Student: The target is a type II toxin-antitoxin system VapC family toxin from Dyadobacter, and the binder is a nanobody; each chain is numbered straight through from its first residue.
Target sequence: MGKRYLLDTNTIIDFCAFLLPPESHKQIAQIIDNEPVISVVNKIELLSFSSVPVEIIWLVENAIVINLDEQIVNRTILIRKTYKIKLPDAIIAATVLEYDLTLLYRNLSDFERIIHLEVHNPHIFKEFI
Starting nanobody, the first template: QVQLQESGGGLVQPGGSLRLSCAASGSLGDGAPHGWYRQAPGKQREQVATIISERGIIYADSVKGRFTISRDNAKNTVYLQMNSLKPEDTAVYYCNAIYAVGPGTRTDSWGQGTQVTVSS

This is the structural model for those sequences.
């Protein structure tokens, strides 16, 4: 099985607004066409605006949405005991770790200290080995 | 410095068909997504069809099943096939090319538009 990616809220916004460099857009488009993954936190954030672009609605409807379950809740608790991290980001990190995913997220420094968490900046996206 | 030229608009009876074309000049590479938008007098411009990925082709609900967007990368051209046209489809149709020039920064190119009029 190939590597699977969780797309953070801002990654989806930047993709749908065509703000990624062309090479990165092309690569992320391939991920989006092949089982894109988001957290329930990402879904809530994306759909909470009073006016949501149809491209974002399409993406959320075609993504695998990972809900909170006991395993993710327990790992979120552990992450928040160990690191100073906001609750939404802790849930996303826990989801990424529980499902052995790679997080596509712009500001790597927010997650760099979390052990085993693989994060890649979608604006500098390269093919992974 | 991409320039876009729309063509294929005109007057058509309800139930008729038109095919719009948007030819791009200059270098876009393969990754310049294209969309079609339309604007009727006194209304806001609305999305009609957008290509965001090979499978990510999004249509406005009002045109779904009647319109088809496609792209020919070799010709730097995007098309909108419009079938079963209705008076409500009357508008100026614009194509759009967007490409990023850096992180979080983009350049939009818009055509001048082509009029589509659906009328008995």
């Amino acid at each position: 099985m190939g590597k699977r990616y969780l797309l953070d809220t801002n990654t989806i916004i930047d993709f749908c607004a065509f703000l990624l460099p062309p090479e990165s857009h092309k690569q992320i488009a391939q991920i989006i066409d092949n089982e894109p993954v988001i957290s329930v936190v990402n879904k809530i954030e994306l759909l909470s605006f009073s006016s949501v672009p149809v491209e974002i609605i399409w993406l959320v409807e075609n993504a695998i949405v990972i809900n909170l379950d006991e395993q993710i809740v327990n790992r979120t608790i552990l992450i928040r005991k160990t690191y100073k991290i906001k609750l939404p980001d802790a849930i996303i990190a826990a989801t990424v770790l529980e499902y052995d995913l790679t997080l596509l997220y712009r500001n790597l420094s927010d997650f760099e200290r979390i052990i085993h968490l693989e994060v890649h900046n979608p604006h500098i996206f390269k093919e992974f080995i | 410095q991409v320039q876009l030229q729309e063509s294929g608009g005109g007057l058509v009876q309800p139930g008729g068909s038109l095919r719009l074309s948007c030819a791009a000049s200059g270098s876009l590479g393969d990754g310049a997504p294209h969309g079609w938008y339309r604007q009727a007098p006194g209304k806001q411009r609305e999305q009609v069809a957008t290509i965001i990925s090979e499978r990510g082709i999004i249509y406005a609900d009002s045109v779904k099943g009647r319109f088809t967007i496609s792209r020919d990368n070799a010709k730097n051209t995007v098309y909108l096939q419009m079938n079963s046209l209705k008076p409500e489809d009357t508008a100026v149709y614009y194509c759009n090319a967007i490409y990023a020039v850096g992180p979080g920064t983009r350049t939009d190119s818009w055509g001048q538009g082509t009029q589509v009029t659906v009328s008995s």
Every structure here is computed, and each effect rests on a structure prediction model's interface score, not on a measurement.

Student: The first mutant changes Arg106 to Leu, in CDR3. How does it fare?

Tutor: It is predicted to weaken binding greatly, so the template stays. Arg106's side chain hydrogen-bonds to the backbone of the target's Ala17, and it also rests on the target's Leu19. With Leu the model finds no placement it trusts. A likely reason is that Leu's side chain cannot hydrogen-bond.

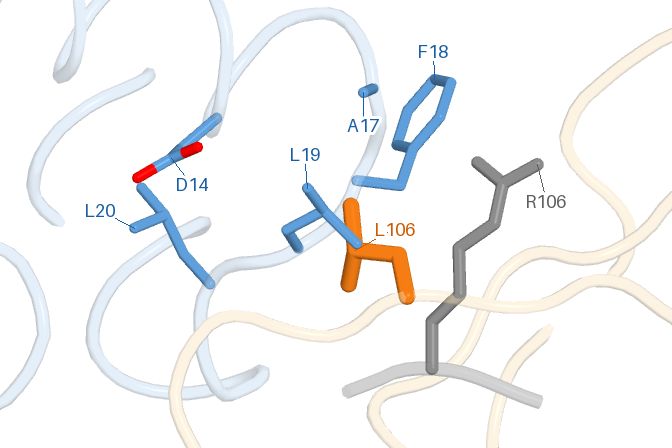
Binder Arg106 to Leu laid onto the template's pose, near target Ala17, Phe18 and Leu19; old side chain gray, new one orange, target blue. The close-ups each come from a single predicted structure, whose polar contacts are dashed; the discussion ignores those that don't recur across predictions.

Student: Next, Gly56 to Met in CDR2. What does a long side chain do there?

Tutor: The mutant is expected to be a stronger binder, and Met56 joins the template. Gly56 had only a slight touch on the target's Asp33 and Trp58; Met56 lies against Glu55 and Trp58. Some contacts are lost elsewhere, including Gln47 on Val54. The gain probably comes from a flexible, nonpolar side chain covering Trp58.

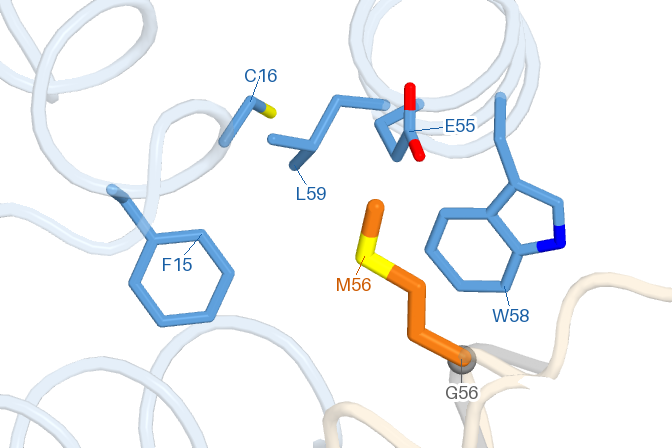
Binder Gly56 to Met, beside target Glu55, Trp58 and Leu59.

Student: With Met56 in place, three changes come together: Pro33 to Arg in CDR1, and Tyr99 to Trp and Gly102 to Glu in CDR3.

Tutor: Predicted binding is improved, and all three are carried forward. Arg33 keeps Pro33's contact with the target's Phe18 and adds a salt bridge to Glu55. Trp99 gives up Tyr99's packing on Pro22, while residue 102 has no steady contact before or after. The opposite charges of Arg33 and Glu55 may help, but the pose also shifts, and no mutant separates the three.

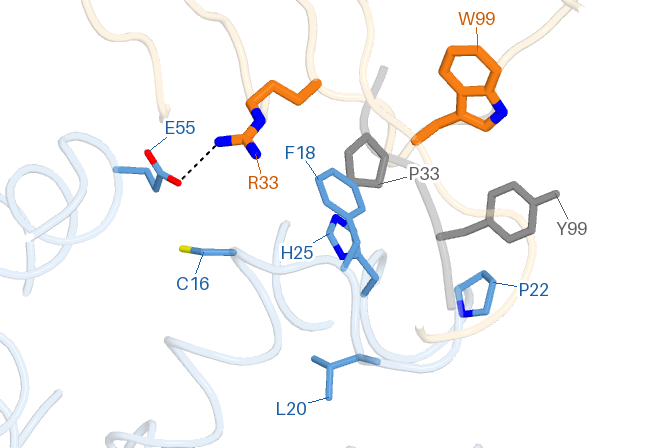
Binder Pro33 to Arg and Tyr99 to Trp, near target Phe18, Pro22, His25 and Glu55.

Student: What about Arg33 to Gln, Ser53 to Phe in CDR2 and Pro103 to Asn in CDR3?

Tutor: This mutant is much less likely to bind, by the model, and the template is kept. Arg33 holds Phe18 and Glu55, Ser53 hydrogen-bonds to Asp33, and Pro103 packs on Leu20 and Pro21. The mutant has no reliable pose to compare. Gln33 lacks the charge for a salt bridge, which may contribute, but the blame cannot be divided.

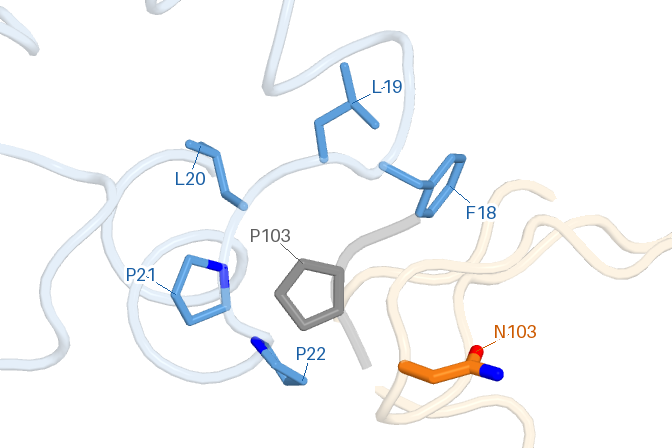
Binder Pro103 to Asn laid onto the template's pose, near target Leu19, Leu20 and Pro21.

Student: And Arg55 to Leu with Ile58 to Asp, both in CDR2, plus Gly104 to Glu in CDR3?

Tutor: The predicted effect is strongly negative; none is kept. In the template, Arg55 bonds through its backbone to Asp33 and packs on it, Ile58 sits on Val54, Glu55 and Trp58, and Gly104 shares a backbone hydrogen bond with Phe18. The mutant takes a different pose without these contacts. Asp58 ends up near the target's Asp110, and like charges there probably don't help.

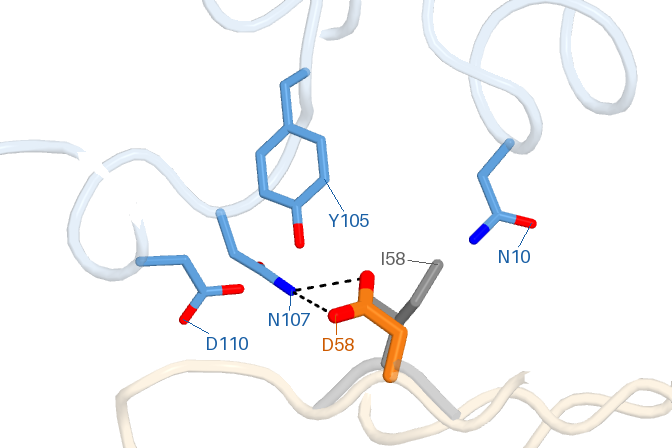
Binder Ile58 to Asp in the new pose, with the old binder laid onto it, near target Asn107 and Asp110.

Student: Then Ile58 to Gln on its own?

Tutor: Binding is again predicted to be far weaker, this time from a single change, so Ile58 remains. Its nonpolar side chain packs on the target's Val54, Glu55 and Trp58. With Gln, the model cannot place the binder with confidence. A polar side chain is probably a poor replacement against Val54 and Trp58.

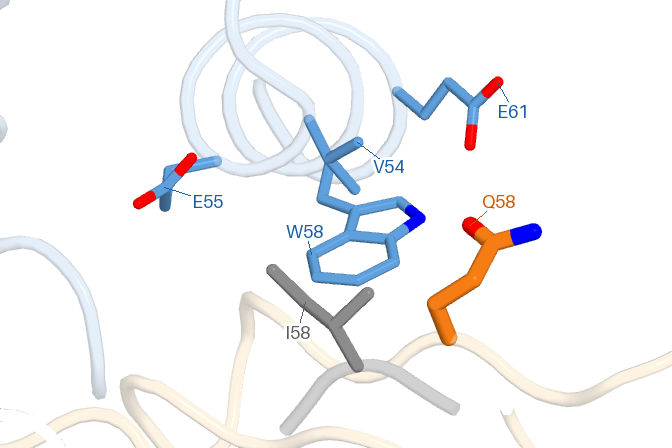
Binder Ile58 to Gln, beside target Val54, Glu55 and Trp58.

Student: Does a larger nonpolar residue suit that position? This mutant has Ile58 to Phe, with Arg55 to Ser and Ile98 to Thr in CDR3.

Tutor: It is expected to be a much weaker binder, and the template stands. Phe58 and Ser55 lose steady contact with the target, though Thr98 still meets Phe18. The pose shifts, and Arg33's salt bridge to Glu55 goes too. Phe58 is nonpolar, so its bulk may be the difficulty, but the other two changes cloud that reading.

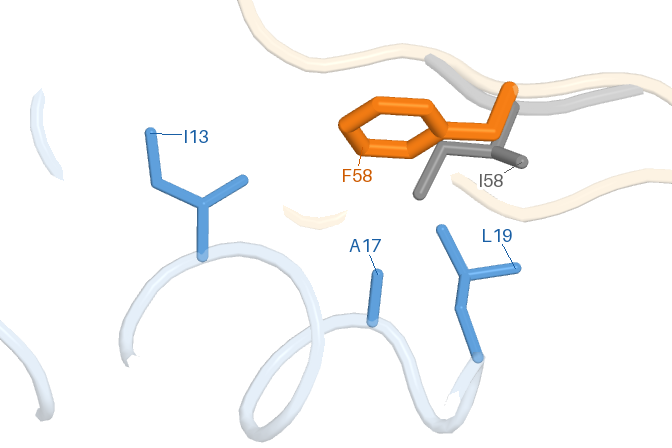
Binder Ile58 to Phe in the new pose, with the old binder laid onto it, near target Ile13, Ala17 and Leu19.

Student: Moving to CDR1: Asp30 to Glu and Gly31 to Phe, with Val101 to Arg in CDR3?

Tutor: By the model, this mutant is far less likely to bind, and nothing carries over. Asp30 loses its salt bridge to the target's Lys26, although Glu has the same charge. Gly31 loses its backbone hydrogen bond to His25. Residue 101 grazes Pro22 either way. Phe31's bulk may disturb this edge, but the changes are not separated.

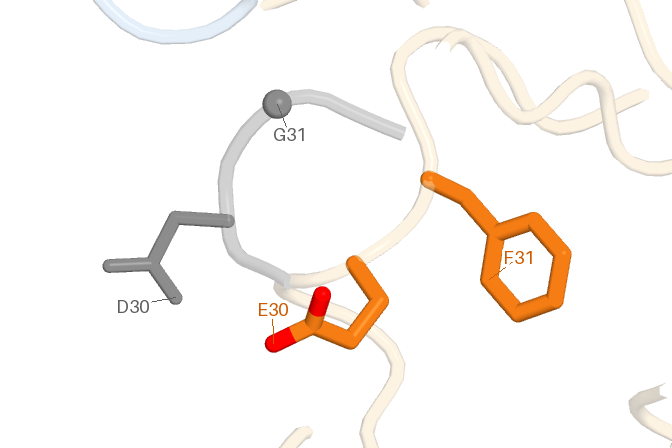
Binder Asp30 to Glu and Gly31 to Phe in the new pose, with the old binder laid onto it; no target residue is close enough to be drawn.

Student: Now Arg33 to Lys, Ser53 to Ile and Met56 to Ile?

Tutor: Predicted binding is sharply reduced, so all three revert. Met56 by now reaches the target's Ile32, Glu55, Trp58 and Leu59, and the mutant offers no dependable pose in which to look for replacements. Lys33 is still positive, so lost charge at 33 is not the explanation. The contacts don't show which change does the harm.

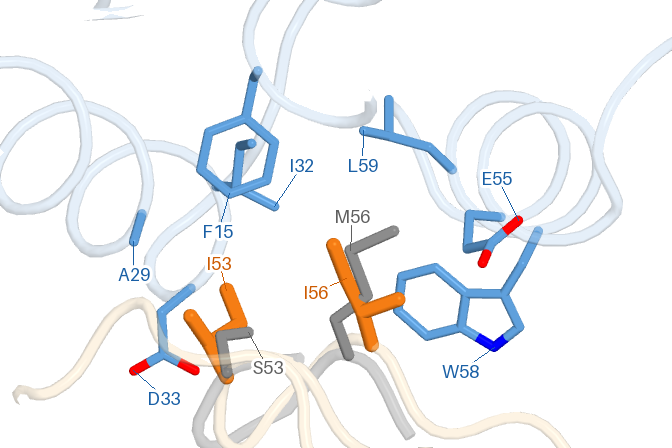
Binder Ser53 to Ile and Met56 to Ile, near target Ile32, Asp33, Trp58 and Leu59.

Student: A small one: Ile57 to Val in CDR2.

Tutor: Predicted binding is essentially unchanged, and the template keeps Ile57. Either residue makes only slight contact with the target's Trp58. Both are nonpolar and differ little in size, which probably explains the indifference.

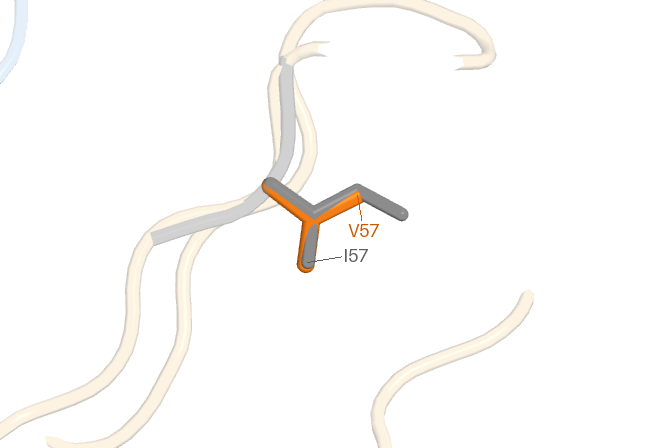
Binder Ile57 to Val; no target residue is close enough to be drawn.

Student: Gly31 comes up again, alone this time, changed to His.

Tutor: The mutant is predicted to bind less well, a plain loss but not a collapse, and Gly31 stays. His31 packs on the target's His25, but the backbone hydrogen bond to His25 disappears, as does Gly104's with Phe18. The new ring contact seems not to repay those losses.

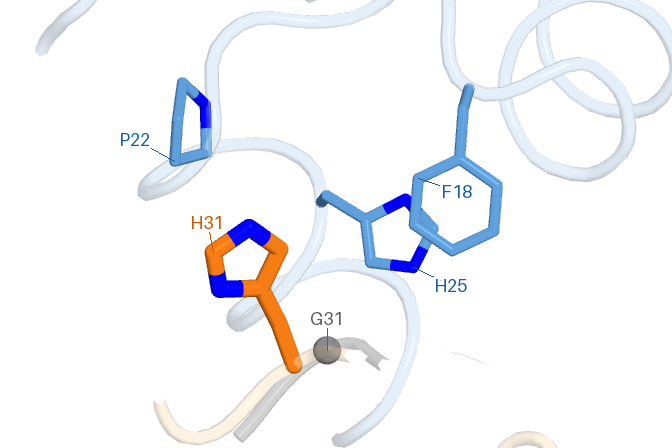
Binder Gly31 to His, near target Phe18, Pro22 and His25.

Student: Next, Met56 to Tyr, Ile98 to Glu and Pro103 to Val?

Tutor: A much weaker binder is expected, and the template is untouched. Met56, Ile98 and Pro103 all have nonpolar contacts on the target, Ile98's being with Phe18. No trustworthy pose remains. Putting Glu's charge against Phe18 is a plausible problem, though Tyr56 and Val103 could share the blame.

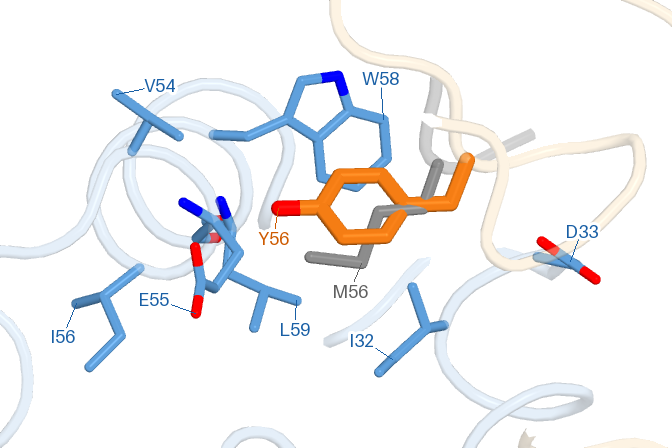
Binder Met56 to Tyr laid onto the template's pose, near target Ile32, Glu55, Trp58 and Leu59.

Student: And Arg55 to His, Ile98 to Met and Pro103 to Arg?

Tutor: The predicted effect is negative, and large; the template holds. Arg55 lies against the target's Asp33, and His would usually carry less positive charge there, which may matter. Met98 is nonpolar like Ile, so polarity is no argument at that position. The model commits to no pose, leaving the three unresolved.

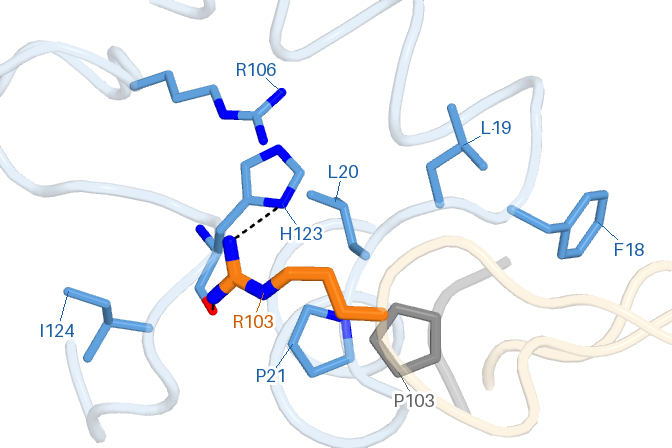
Binder Pro103 to Arg, near target Leu19, Leu20, Pro21 and Arg106.

Student: How about Gly31 to Asn, Met56 to Asn and Ile98 to Leu?

Tutor: Binding is predicted to weaken severely, so none of these enters the template. Asn56 is shorter and more polar than Met56, probably a poor match for the target's Trp58 and Leu59. With the placement uncertain, Asn31 and Leu98 can be neither blamed nor cleared.

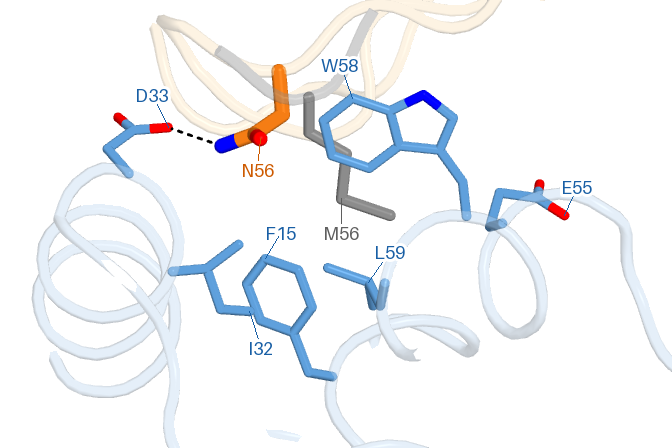
Binder Met56 to Asn, near target Ile32, Glu55, Trp58 and Leu59.

Student: Gly31 to Asn again, now with Ser53 to Thr and Thr105 to Ser in CDR3?

Tutor: This mutant is more likely to bind, by the model, and all three changes join the template. Asn31's side chain hydrogen-bonds to the backbone of the target's Pro22 and packs on His25 and Lys26, replacing Gly31's backbone bond. Thr53 keeps the hydrogen bond to Asp33 and adds packing on Phe15 and Ala29, perhaps thanks to its extra methyl group. Residue 105 has no steady contact either way. The credit is shared.

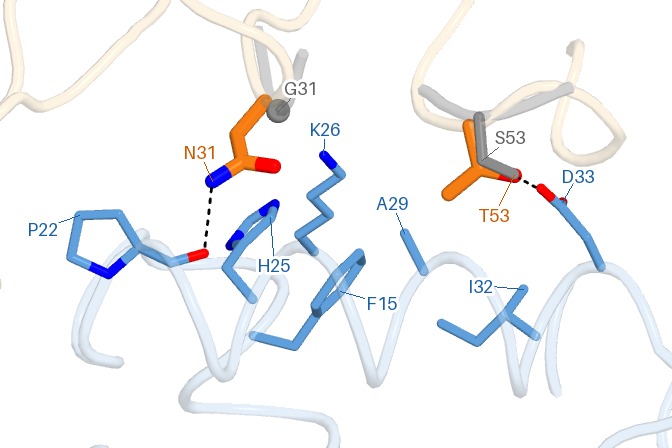
Binder Gly31 to Asn and Ser53 to Thr, near target Phe15, Pro22, His25, Lys26, Ala29 and Asp33.

Student: From that template, Arg33 to His, Thr53 to Asp and Ile98 to Gly?

Tutor: Predicted binding drops steeply, and the template remains. Asp53 would place a negative charge near the target's Asp33, where Thr53 now hydrogen-bonds; repulsion is a reasonable suspicion. Gly98 also lacks the side chain that meets Phe18. Without a confident pose, their shares stay unknown.

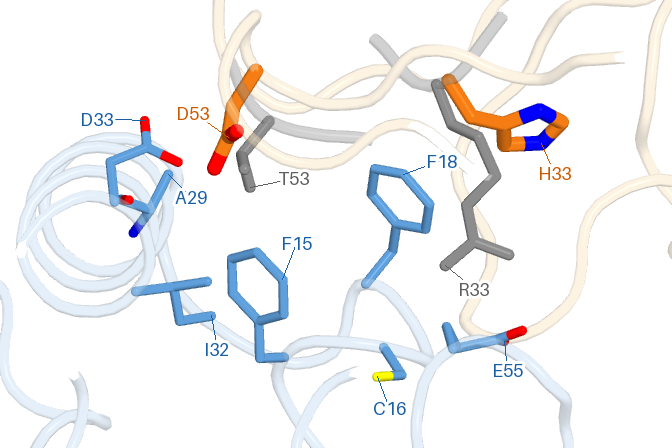
Binder Arg33 to His and Thr53 to Asp laid onto the template's pose, near target Phe18, Ala29, Asp33 and Glu55.

Student: Asn31 to Tyr, Thr53 to Ala and Arg55 to Phe?

Tutor: The model expects a far weaker binder, and all three are dropped. Ala53 cannot make Thr53's side-chain hydrogen bond to Asp33, and Phe55 has no positive charge to set beside that same Asp. Either could contribute, as could Tyr31, but the interface is not placed clearly enough to tell.

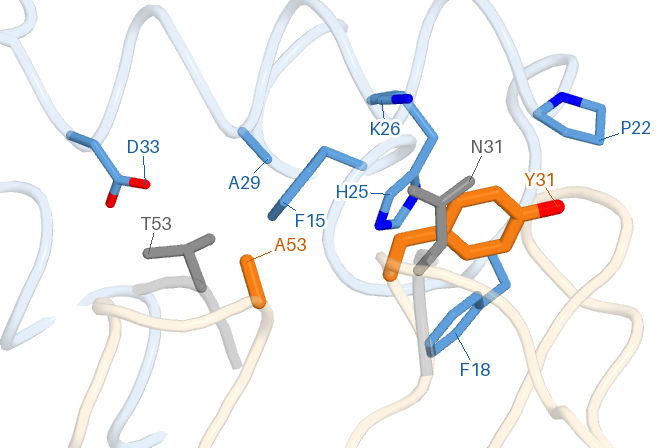
Binder Asn31 to Tyr and Thr53 to Ala laid onto the template's pose, near target Pro22, His25, Lys26, Ala29 and Asp33.

Student: And Ile52 to Arg in CDR2, with Trp99 to Phe and Arg106 to Val in CDR3?

Tutor: It is predicted to weaken binding by a wide margin, so the template is unchanged. Ile52 packs on the target's Phe15 and Glu55; in a shifted pose, Arg52 instead bonds to Asn10 and forms a salt bridge with Asp14. Asn31 loses its bond to Pro22, and Arg33 its packing on Phe18. New polar contacts apparently don't make up for the old arrangement, though the contacts alone don't settle why.

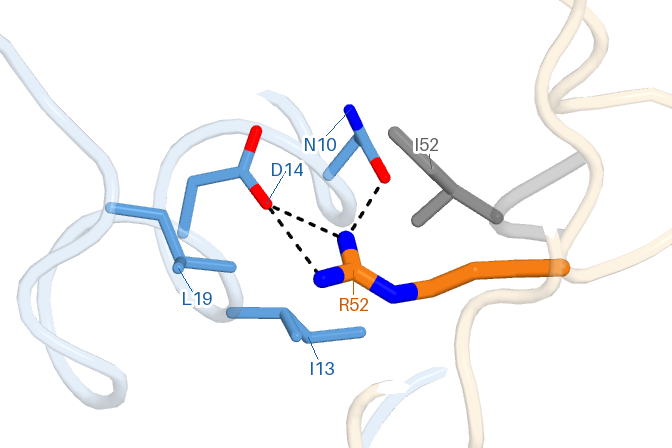
Binder Ile52 to Arg in the new pose, with the old binder laid onto it, near target Asn10, Ile13 and Asp14.

Student: Which design finishes best, and what sets it apart from the start?

Tutor: The template carrying Asn31, Arg33, Thr53, Met56, Trp99, Glu102 and Ser105 does, and it is predicted to bind far better than the start.
Final sequence: QVQLQESGGGLVQPGGSLRLSCAASGSLGDNARHGWYRQAPGKQREQVATIITERMIIYADSVKGRFTISRDNAKNTVYLQMNSLKPEDTAVYYCNAIWAVEPGSRTDSWGQGTQVTVSS

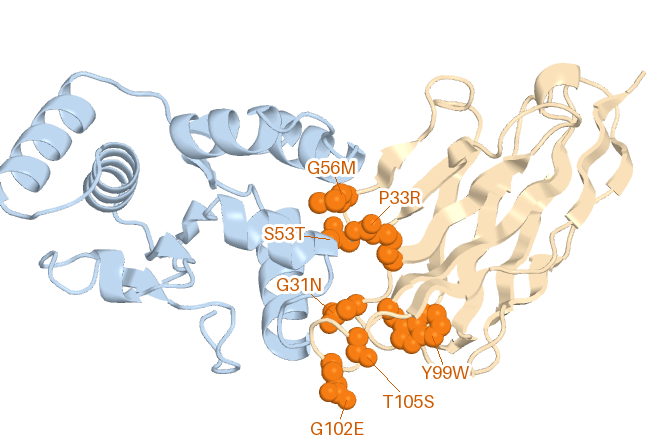
The whole final complex, target pale blue and binder pale orange, with the side chains that differ from the start as orange spheres.

Student: So what does this target want from a binder?

Tutor: The predictions favor a nonpolar CDR2 centre against the target's Phe15, Glu55 and Trp58. Ile58 is the firmest case, since Gln alone is very costly; Asp and Phe fail only in company. At 56, Met alone helps, while Ile, Tyr and Asn appear only in losing combinations. Ile52 is best kept, with the same doubt about Arg.

Around the target's acidic Asp33 and Glu55, they favor Arg55, Arg33 and a small hydroxyl residue at 53, Thr being the better supported. Avoid acid at 53. Lys33 also sits in a losing set, so positive charge alone may not suffice.

At 31, near His25 and Lys26, Asn looks promising within its trio, His alone is worse, and the large aromatics Phe and Tyr fare badly in combinations. Asp30 is worth keeping for Lys26.

In CDR3, keep Ile98 and Pro103 on the Phe18 to Pro21 stretch, and Gly104 for its backbone bond; every replacement there fails, though always alongside others. Arg106 mattered in the starting design, but its contact is slight later on. Position 57 tolerates Val. Above all, be wary of changing several contact residues at once: most such mutants lose the predicted pose or its key contacts.